Scientist: The target is a YlxR family protein from Intrasporangiaceae.

Target sequence: MGTDRTGLRPAAPGTTPRTTHGQPTRTCVGCRGTDSWSALLRVVAETDESGATRLVPDPRHRLPGRGAWLHPTGDCLDQALRRRAFGRALHTSAAPDPVAVTAYVEGLASGHEQQPKETVHPHGNRKRV

Starting minibinder: MDYENIDPAKLSENQFQEYLMMAVESGQRERAKAIIRRFKKYAKERGQDFDDDLLAFIRRIEQ

Colleague: Every structure and binding effect we discuss is a computed prediction, not a measurement.

Scientist: The first round is D51G, in a binder loop. What does the aspartate touch?

Colleague: That is unknown, because the starting design has no reliable placement on the target. The edit is predicted to weaken binding, and the placement stays uncertain. Glycine removes a charge and loosens the backbone, and either could matter. The start remains our working design.

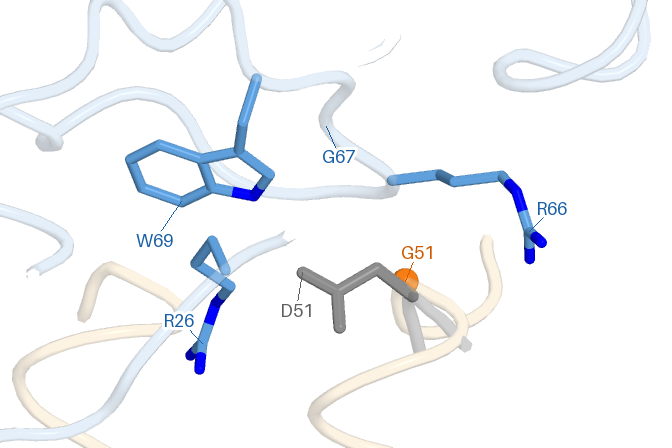
D51G near target R26, R66, G67 and W69, with the old side chain gray, the new one orange and target residues blue. Throughout, dashed lines are the polar contacts of just the one model drawn; the description keeps to bonds found in a majority of the models.

Scientist: What about E13Q+D49E+L54N, in the binder's first helix, loop and third helix? None has a known partner.

Colleague: Together they are expected to hurt binding. The variant has no dependable position either. Asparagine suits a helix less well than leucine, but its effect can't be separated from the others.

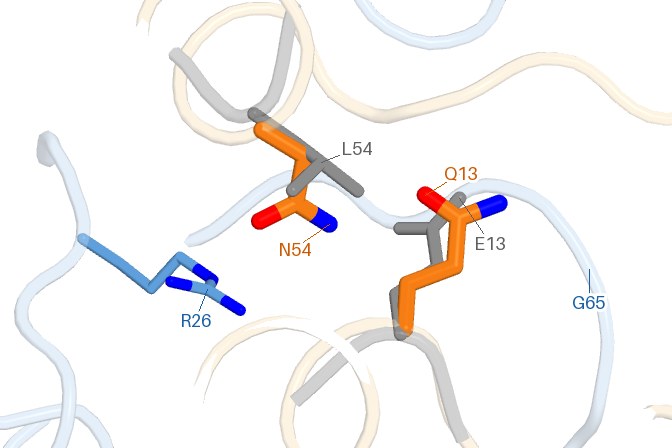
E13Q and L54N on superimposed designs, with target R26 and G65.

Scientist: Next is E13D+N14A+E18I, all in the first helix, again without established contacts.

Colleague: Affinity is expected to fall. The set shortens an acid and replaces two polar side chains with nonpolar ones, but no trustworthy interface emerges to show which matters.

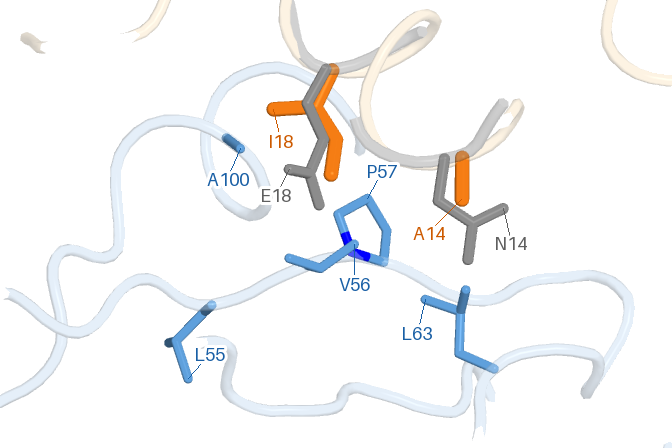
E18I and N14A on superimposed designs, with target L55, V56, P57, L63 and A100.

Scientist: Back at the loop aspartate, whose partners are unknown, what does D51E do?

Colleague: Predicted binding is about the same, so the edit isn't kept. This model does show contacts: the glutamate forms a salt bridge with target R26 and rests against target W69. Since glycine fared worse, an acid may suit this position, with no evident benefit from extra length.

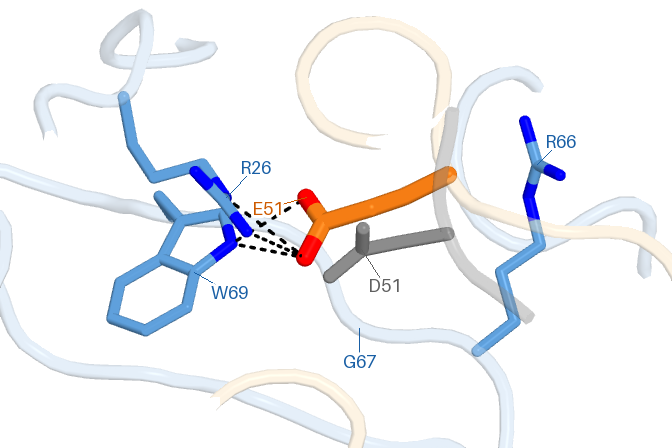
D51E with target R26, R66, G67 and W69.

Scientist: And the same lengthening in the third helix, D53E, where we also can't assign contacts?

Colleague: That is predicted to diminish binding. The charge is unchanged, so reach or shape may matter, though the complex is too uncertain to say how.

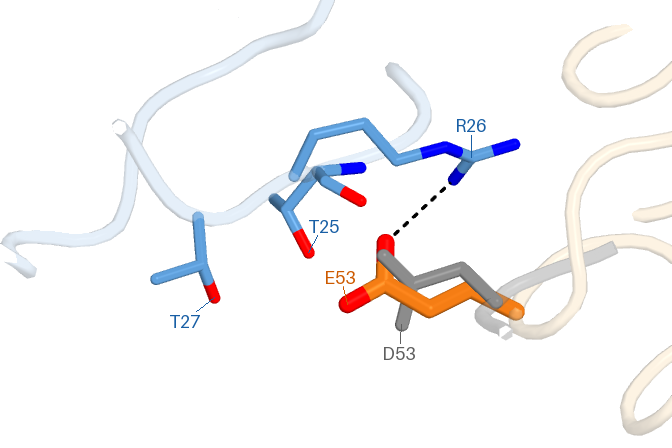
D53E with target T25, R26 and T27.

Scientist: Take S12H+E18M+D49L, two loop positions and one in the first helix, all without known partners.

Colleague: The combination is expected to reduce affinity. It trades two acids for greasy side chains and enlarges the serine, but with the docking unresolved, I can't blame any one edit.

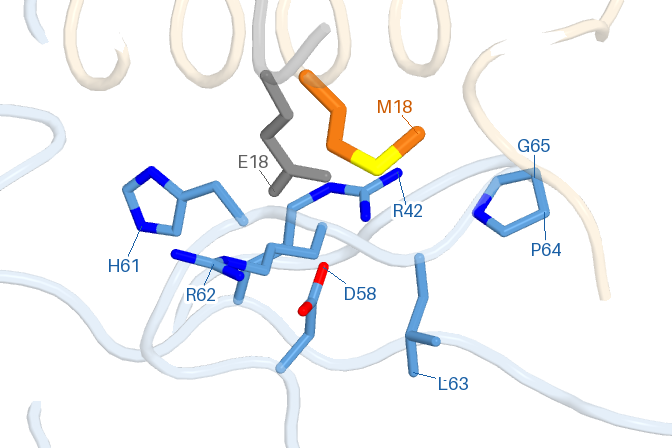
E18M on superimposed designs, with target R42, D58, H61, R62, L63, P64 and G65.

Scientist: Q48Y puts an aromatic ring in the loop, replacing a glutamine with no defined contacts.

Colleague: It is expected to make little difference to binding. The tyrosine finds no dependable partner, and the working design stays as it is.

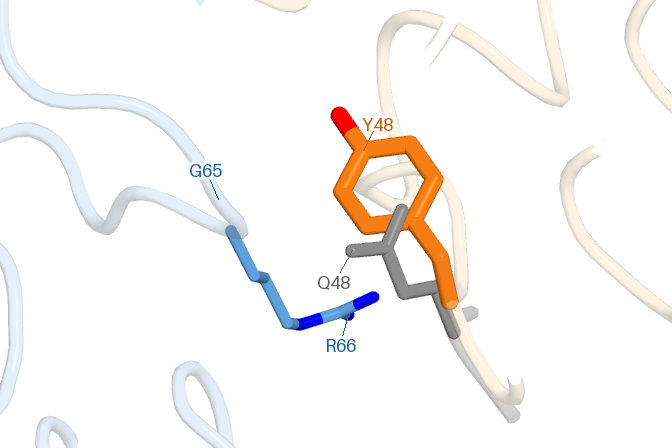
Q48Y on superimposed designs, with target G65 and R66.

Scientist: How about N14K in the first helix, where the asparagine's surroundings are unsettled?

Colleague: Weaker binding is predicted, again without a clear placement. The target is rich in arginine, so added positive charge may be unwelcome, but that is only an inference.

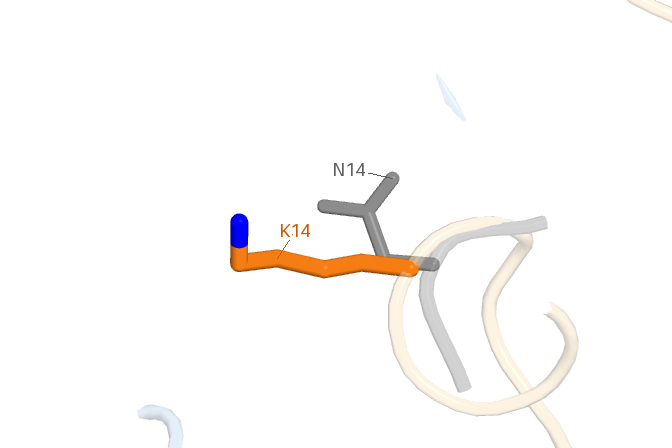
N14K on superimposed designs, with no target residue close enough to draw.

Scientist: Now E13A+F50M+D51E, spanning the first helix and loop. We have no contacts for the original residues.

Colleague: This set is predicted to weaken binding, and the contacts seen with D51E alone are no longer supported. Since that edit was roughly neutral, suspicion falls on the other two, or on the combination.

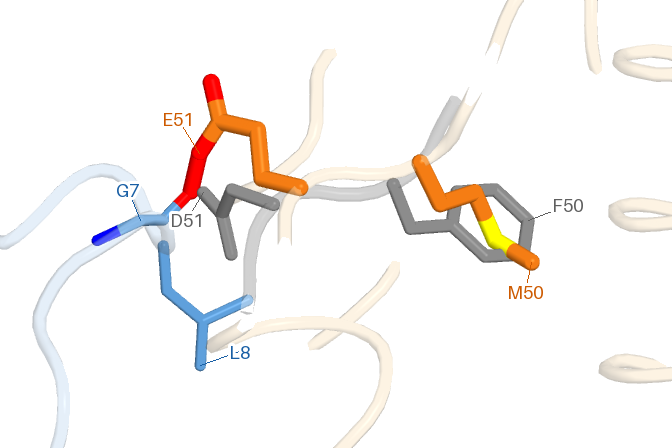
D51E and F50M on superimposed designs, with target G7 and L8.

Scientist: What of Q17L, at another first-helix position with no identified partner?

Colleague: It is expected to hurt binding. Leucine has similar bulk but can't make side-chain hydrogen bonds. That could be the cost, though the uncertain structure can't confirm it.

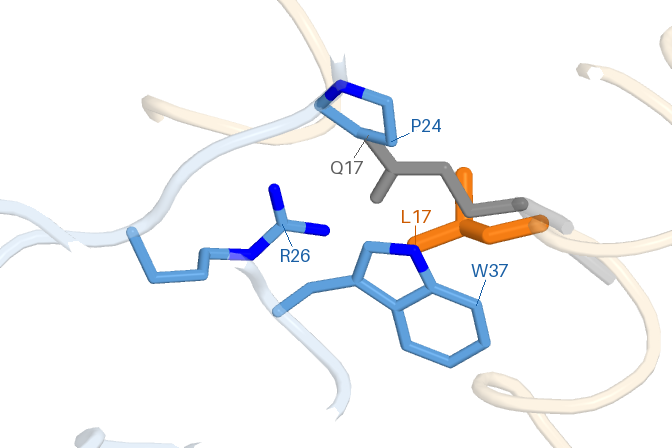
Q17L on superimposed designs, with target P24, R26 and W37.

Scientist: L55E puts an acid in the third helix, replacing a leucine with no known target contact.

Colleague: This is predicted to strengthen binding, and it enters the working design. The binder now takes a defined position, yet its E55 makes no lasting contact with the target. Contacts therefore don't explain the gain. Extra negative charge may complement the target's arginines, or the helix may sit differently.

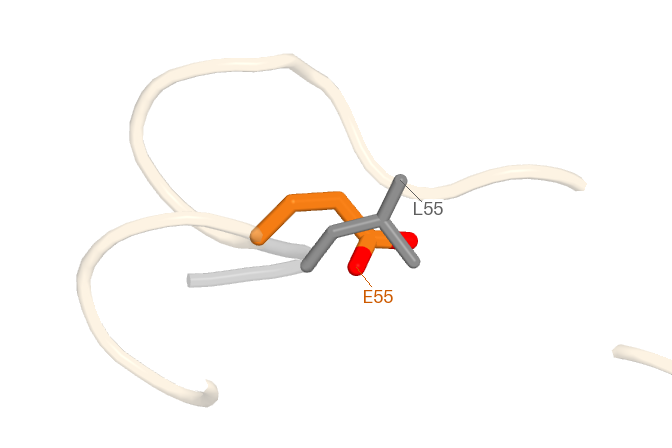
L55E, with no target residue close enough to draw.

Scientist: Then consider D53E on this background. What is the aspartate doing now?

Colleague: It lies against target R26 and T27, hydrogen bonding to both the backbone and side chain of T27. The edit is expected to reduce affinity sharply, and the binder loses its defined position. An extra methylene probably pushes the carboxylate out of register with that threonine. The same edit also fared poorly on the starting design.

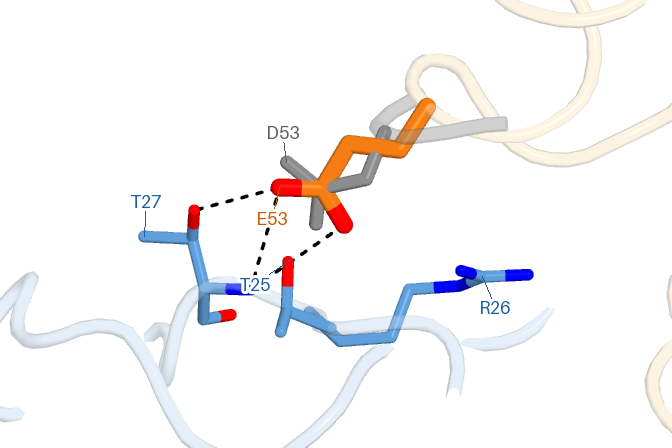
D53E with target T25, R26 and T27.

Scientist: Next door is L54R. The binder's leucine only grazes target R26.

Colleague: Even so, a large loss of binding is predicted, with no reliable docking left. Arginine may be repelled by target R26, or the leucine may support the binder's own fold. A need for leucine would also fit the earlier set containing L54N.

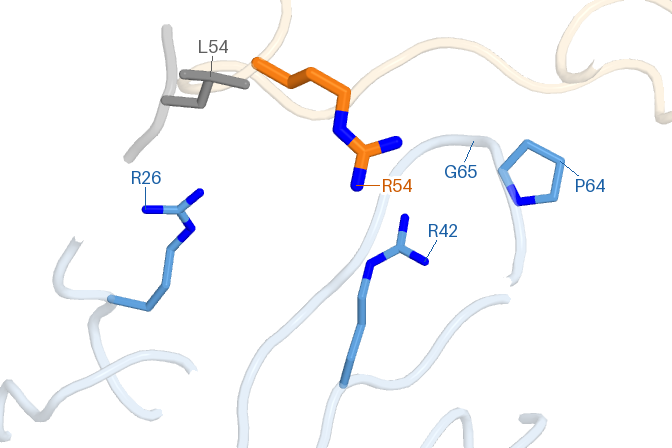
L54R with target R26, R42, P64 and G65.

Scientist: What happens with V24N+F50E+D53A?

Colleague: Binder V24, in the first helix, has no persistent target contact. Binder F50 hydrogen bonds through its backbone to target R66, and D53 holds target T27. The trio is predicted to diminish binding greatly, and the placement becomes uncertain. Alanine can't make the aspartate's side-chain bonds, but losing two hydrophobic residues could also unsettle the fold, so the cause is unresolved.

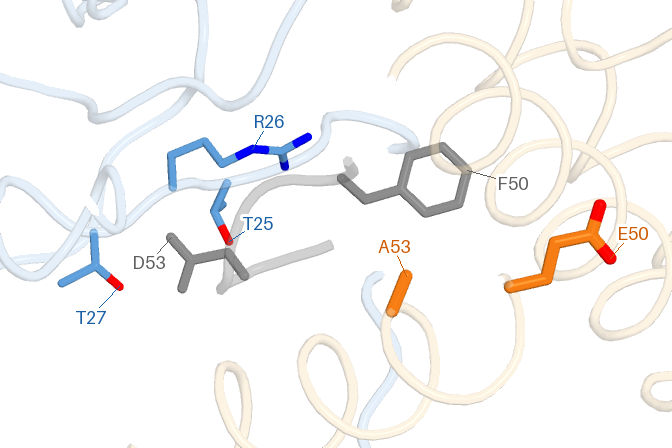
F50E and D53A on superimposed designs, with target T25, R26 and T27.

Scientist: Now E18I by itself. That first-helix glutamate rests against target P24.

Colleague: It is expected to hurt binding badly, leaving no credible arrangement of the complex. A proline neighbor might seem to invite a hydrophobic residue, but the glutamate's charge or unbranched shape may matter more.

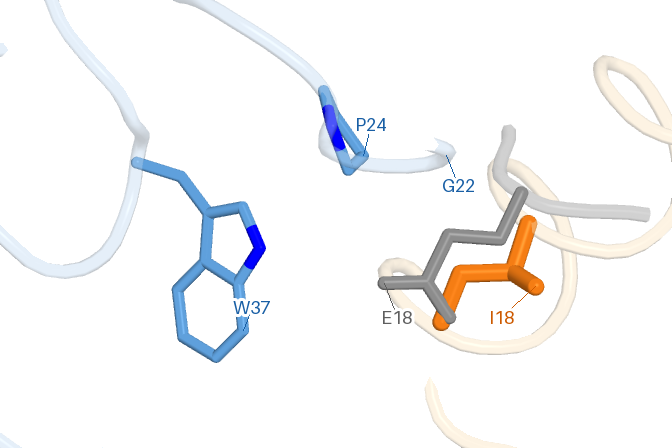
E18I with target G22, P24 and W37.

Scientist: About a turn along the helix, binder M21 nestles against target G22 and P24. What does M21Y do?

Colleague: The prediction is weaker binding, with the docking in doubt again. Flexible methionine can mold itself to that stretch of loop, whereas a rigid ring may not fit.

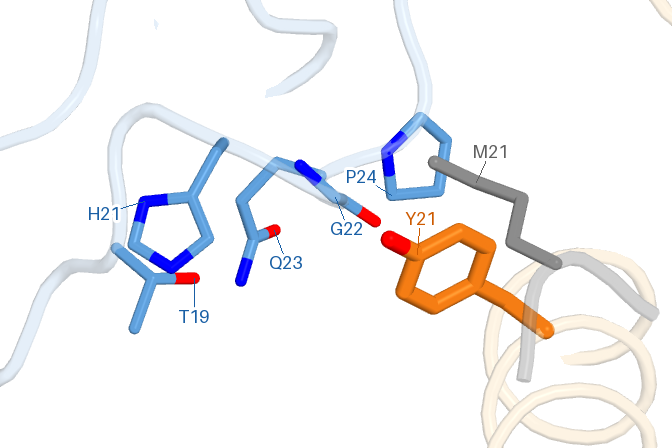
M21Y with target T19, H21, G22, Q23 and P24.

Scientist: And N14I? The binder's asparagine hydrogen bonds to target R26 and leans on target W37.

Colleague: That edit is predicted to boost binding greatly, and it joins L55E in the working design. The binder shifts, and the isoleucine sits against target P24, W37 and W69. Covering a proline and two tryptophans probably repays the lost hydrogen bond. The earlier lysine was charged, and the alanine, tried only alongside other edits, would cover much less.

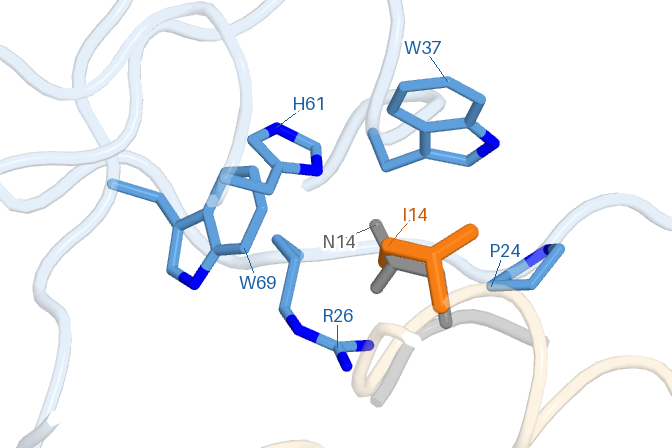
N14I with target P24, R26, W37, H61 and W69.

Scientist: With that in place, what about E18M? The glutamate still lies against target P24.

Colleague: A steep drop in affinity is expected. Methionine touches the same proline, though the binder moves, so the contacts alone don't explain it. Both branched and unbranched hydrophobic replacements have now fared poorly, which suggests the carboxylate itself matters.

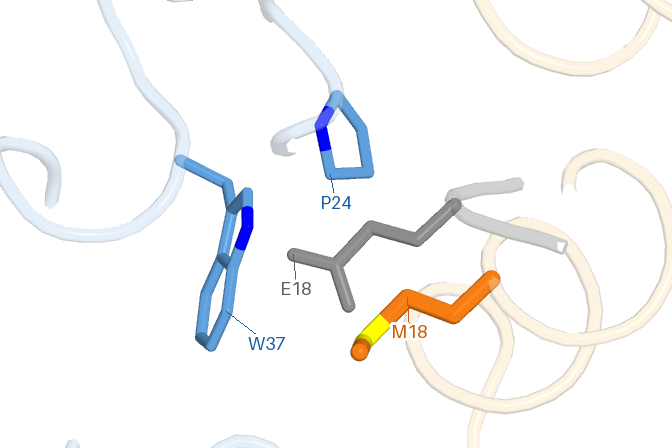
E18M with target P24 and W37.

Scientist: What about S12T+E13Q+A56R?

Colleague: Binder S12, in a loop, just brushes target H61, and binder E13 forms a salt bridge with target R42. Binder A56, in the third helix, has no regular partner. Together the edits are expected to enhance affinity, and all are kept. T12 still brushes H61, Q13 hydrogen bonds to the backbone of target G65, and R56 lightly touches target T27.

The binder also shifts. Its D49 gains a backbone-to-backbone hydrogen bond with target R66, and its D51 bonds to the backbone of target G67 while giving up some packing against target R26. Better seating of that loop may explain the gain, but no single edit can take credit. E13Q was also in an earlier set that fared worse.

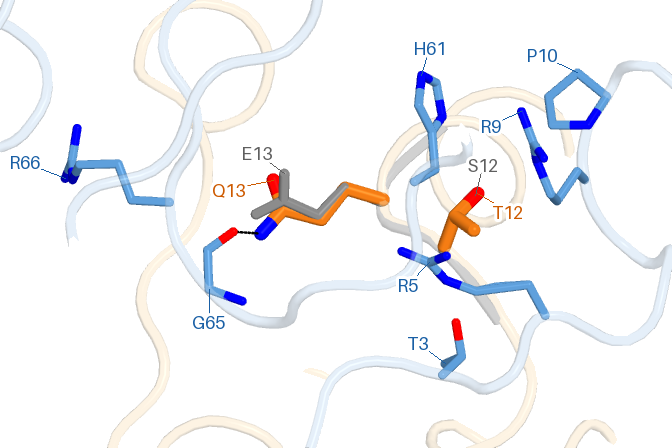
E13Q and S12T on superimposed designs, with target T3, R5, R9, P10, H61, G65 and R66.

Scientist: Which design comes out best overall?

Colleague: The one carrying S12T+E13Q+N14I+L55E+A56R. It is predicted to bind far more strongly than the start, with a confidently modelled interface.

Final sequence: MDYENIDPAKLTQIQFQEYLMMAVESGQRERAKAIIRRFKKYAKERGQDFDDDLERFIRRIEQ

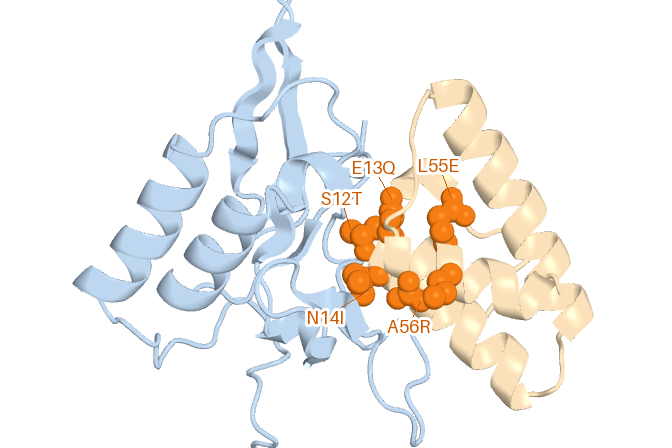
The whole final complex, with the target pale blue, the binder pale orange and side chains that differ from the start as orange spheres.

Scientist: So what does this target want from a binder?

Colleague: The predictions favor a first helix that combines hydrophobic packing with polar contacts. Binder position 14 does best with isoleucine against target P24, W37 and W69. Flexible M21 also covers target P24, and binder M22 meets target P17. Binder Q17 hydrogen bonds to target R26, E18 to target T16, and Q13 to the backbone of target G65.

They also favor acids where the loop enters the third helix. Binder D51 forms a salt bridge with target R26 and hydrogen bonds to target G67 and W69. Binder D52 pairs with target R66, which the backbones of binder D49 and F50 also hold. Position 53 appears to need the short reach of aspartate for target T27, and glutamate at 55 is favored without a steady contact.

The predictions argue against hydrophobic replacements at binder positions 17 and 18, lysine at 14, tyrosine at 21, glycine at 51, glutamate at 53 and arginine at 54. The pattern they favor is hydrophobic bulk on the target's proline and tryptophans, with polar groups of the right length along its arginines and exposed backbone.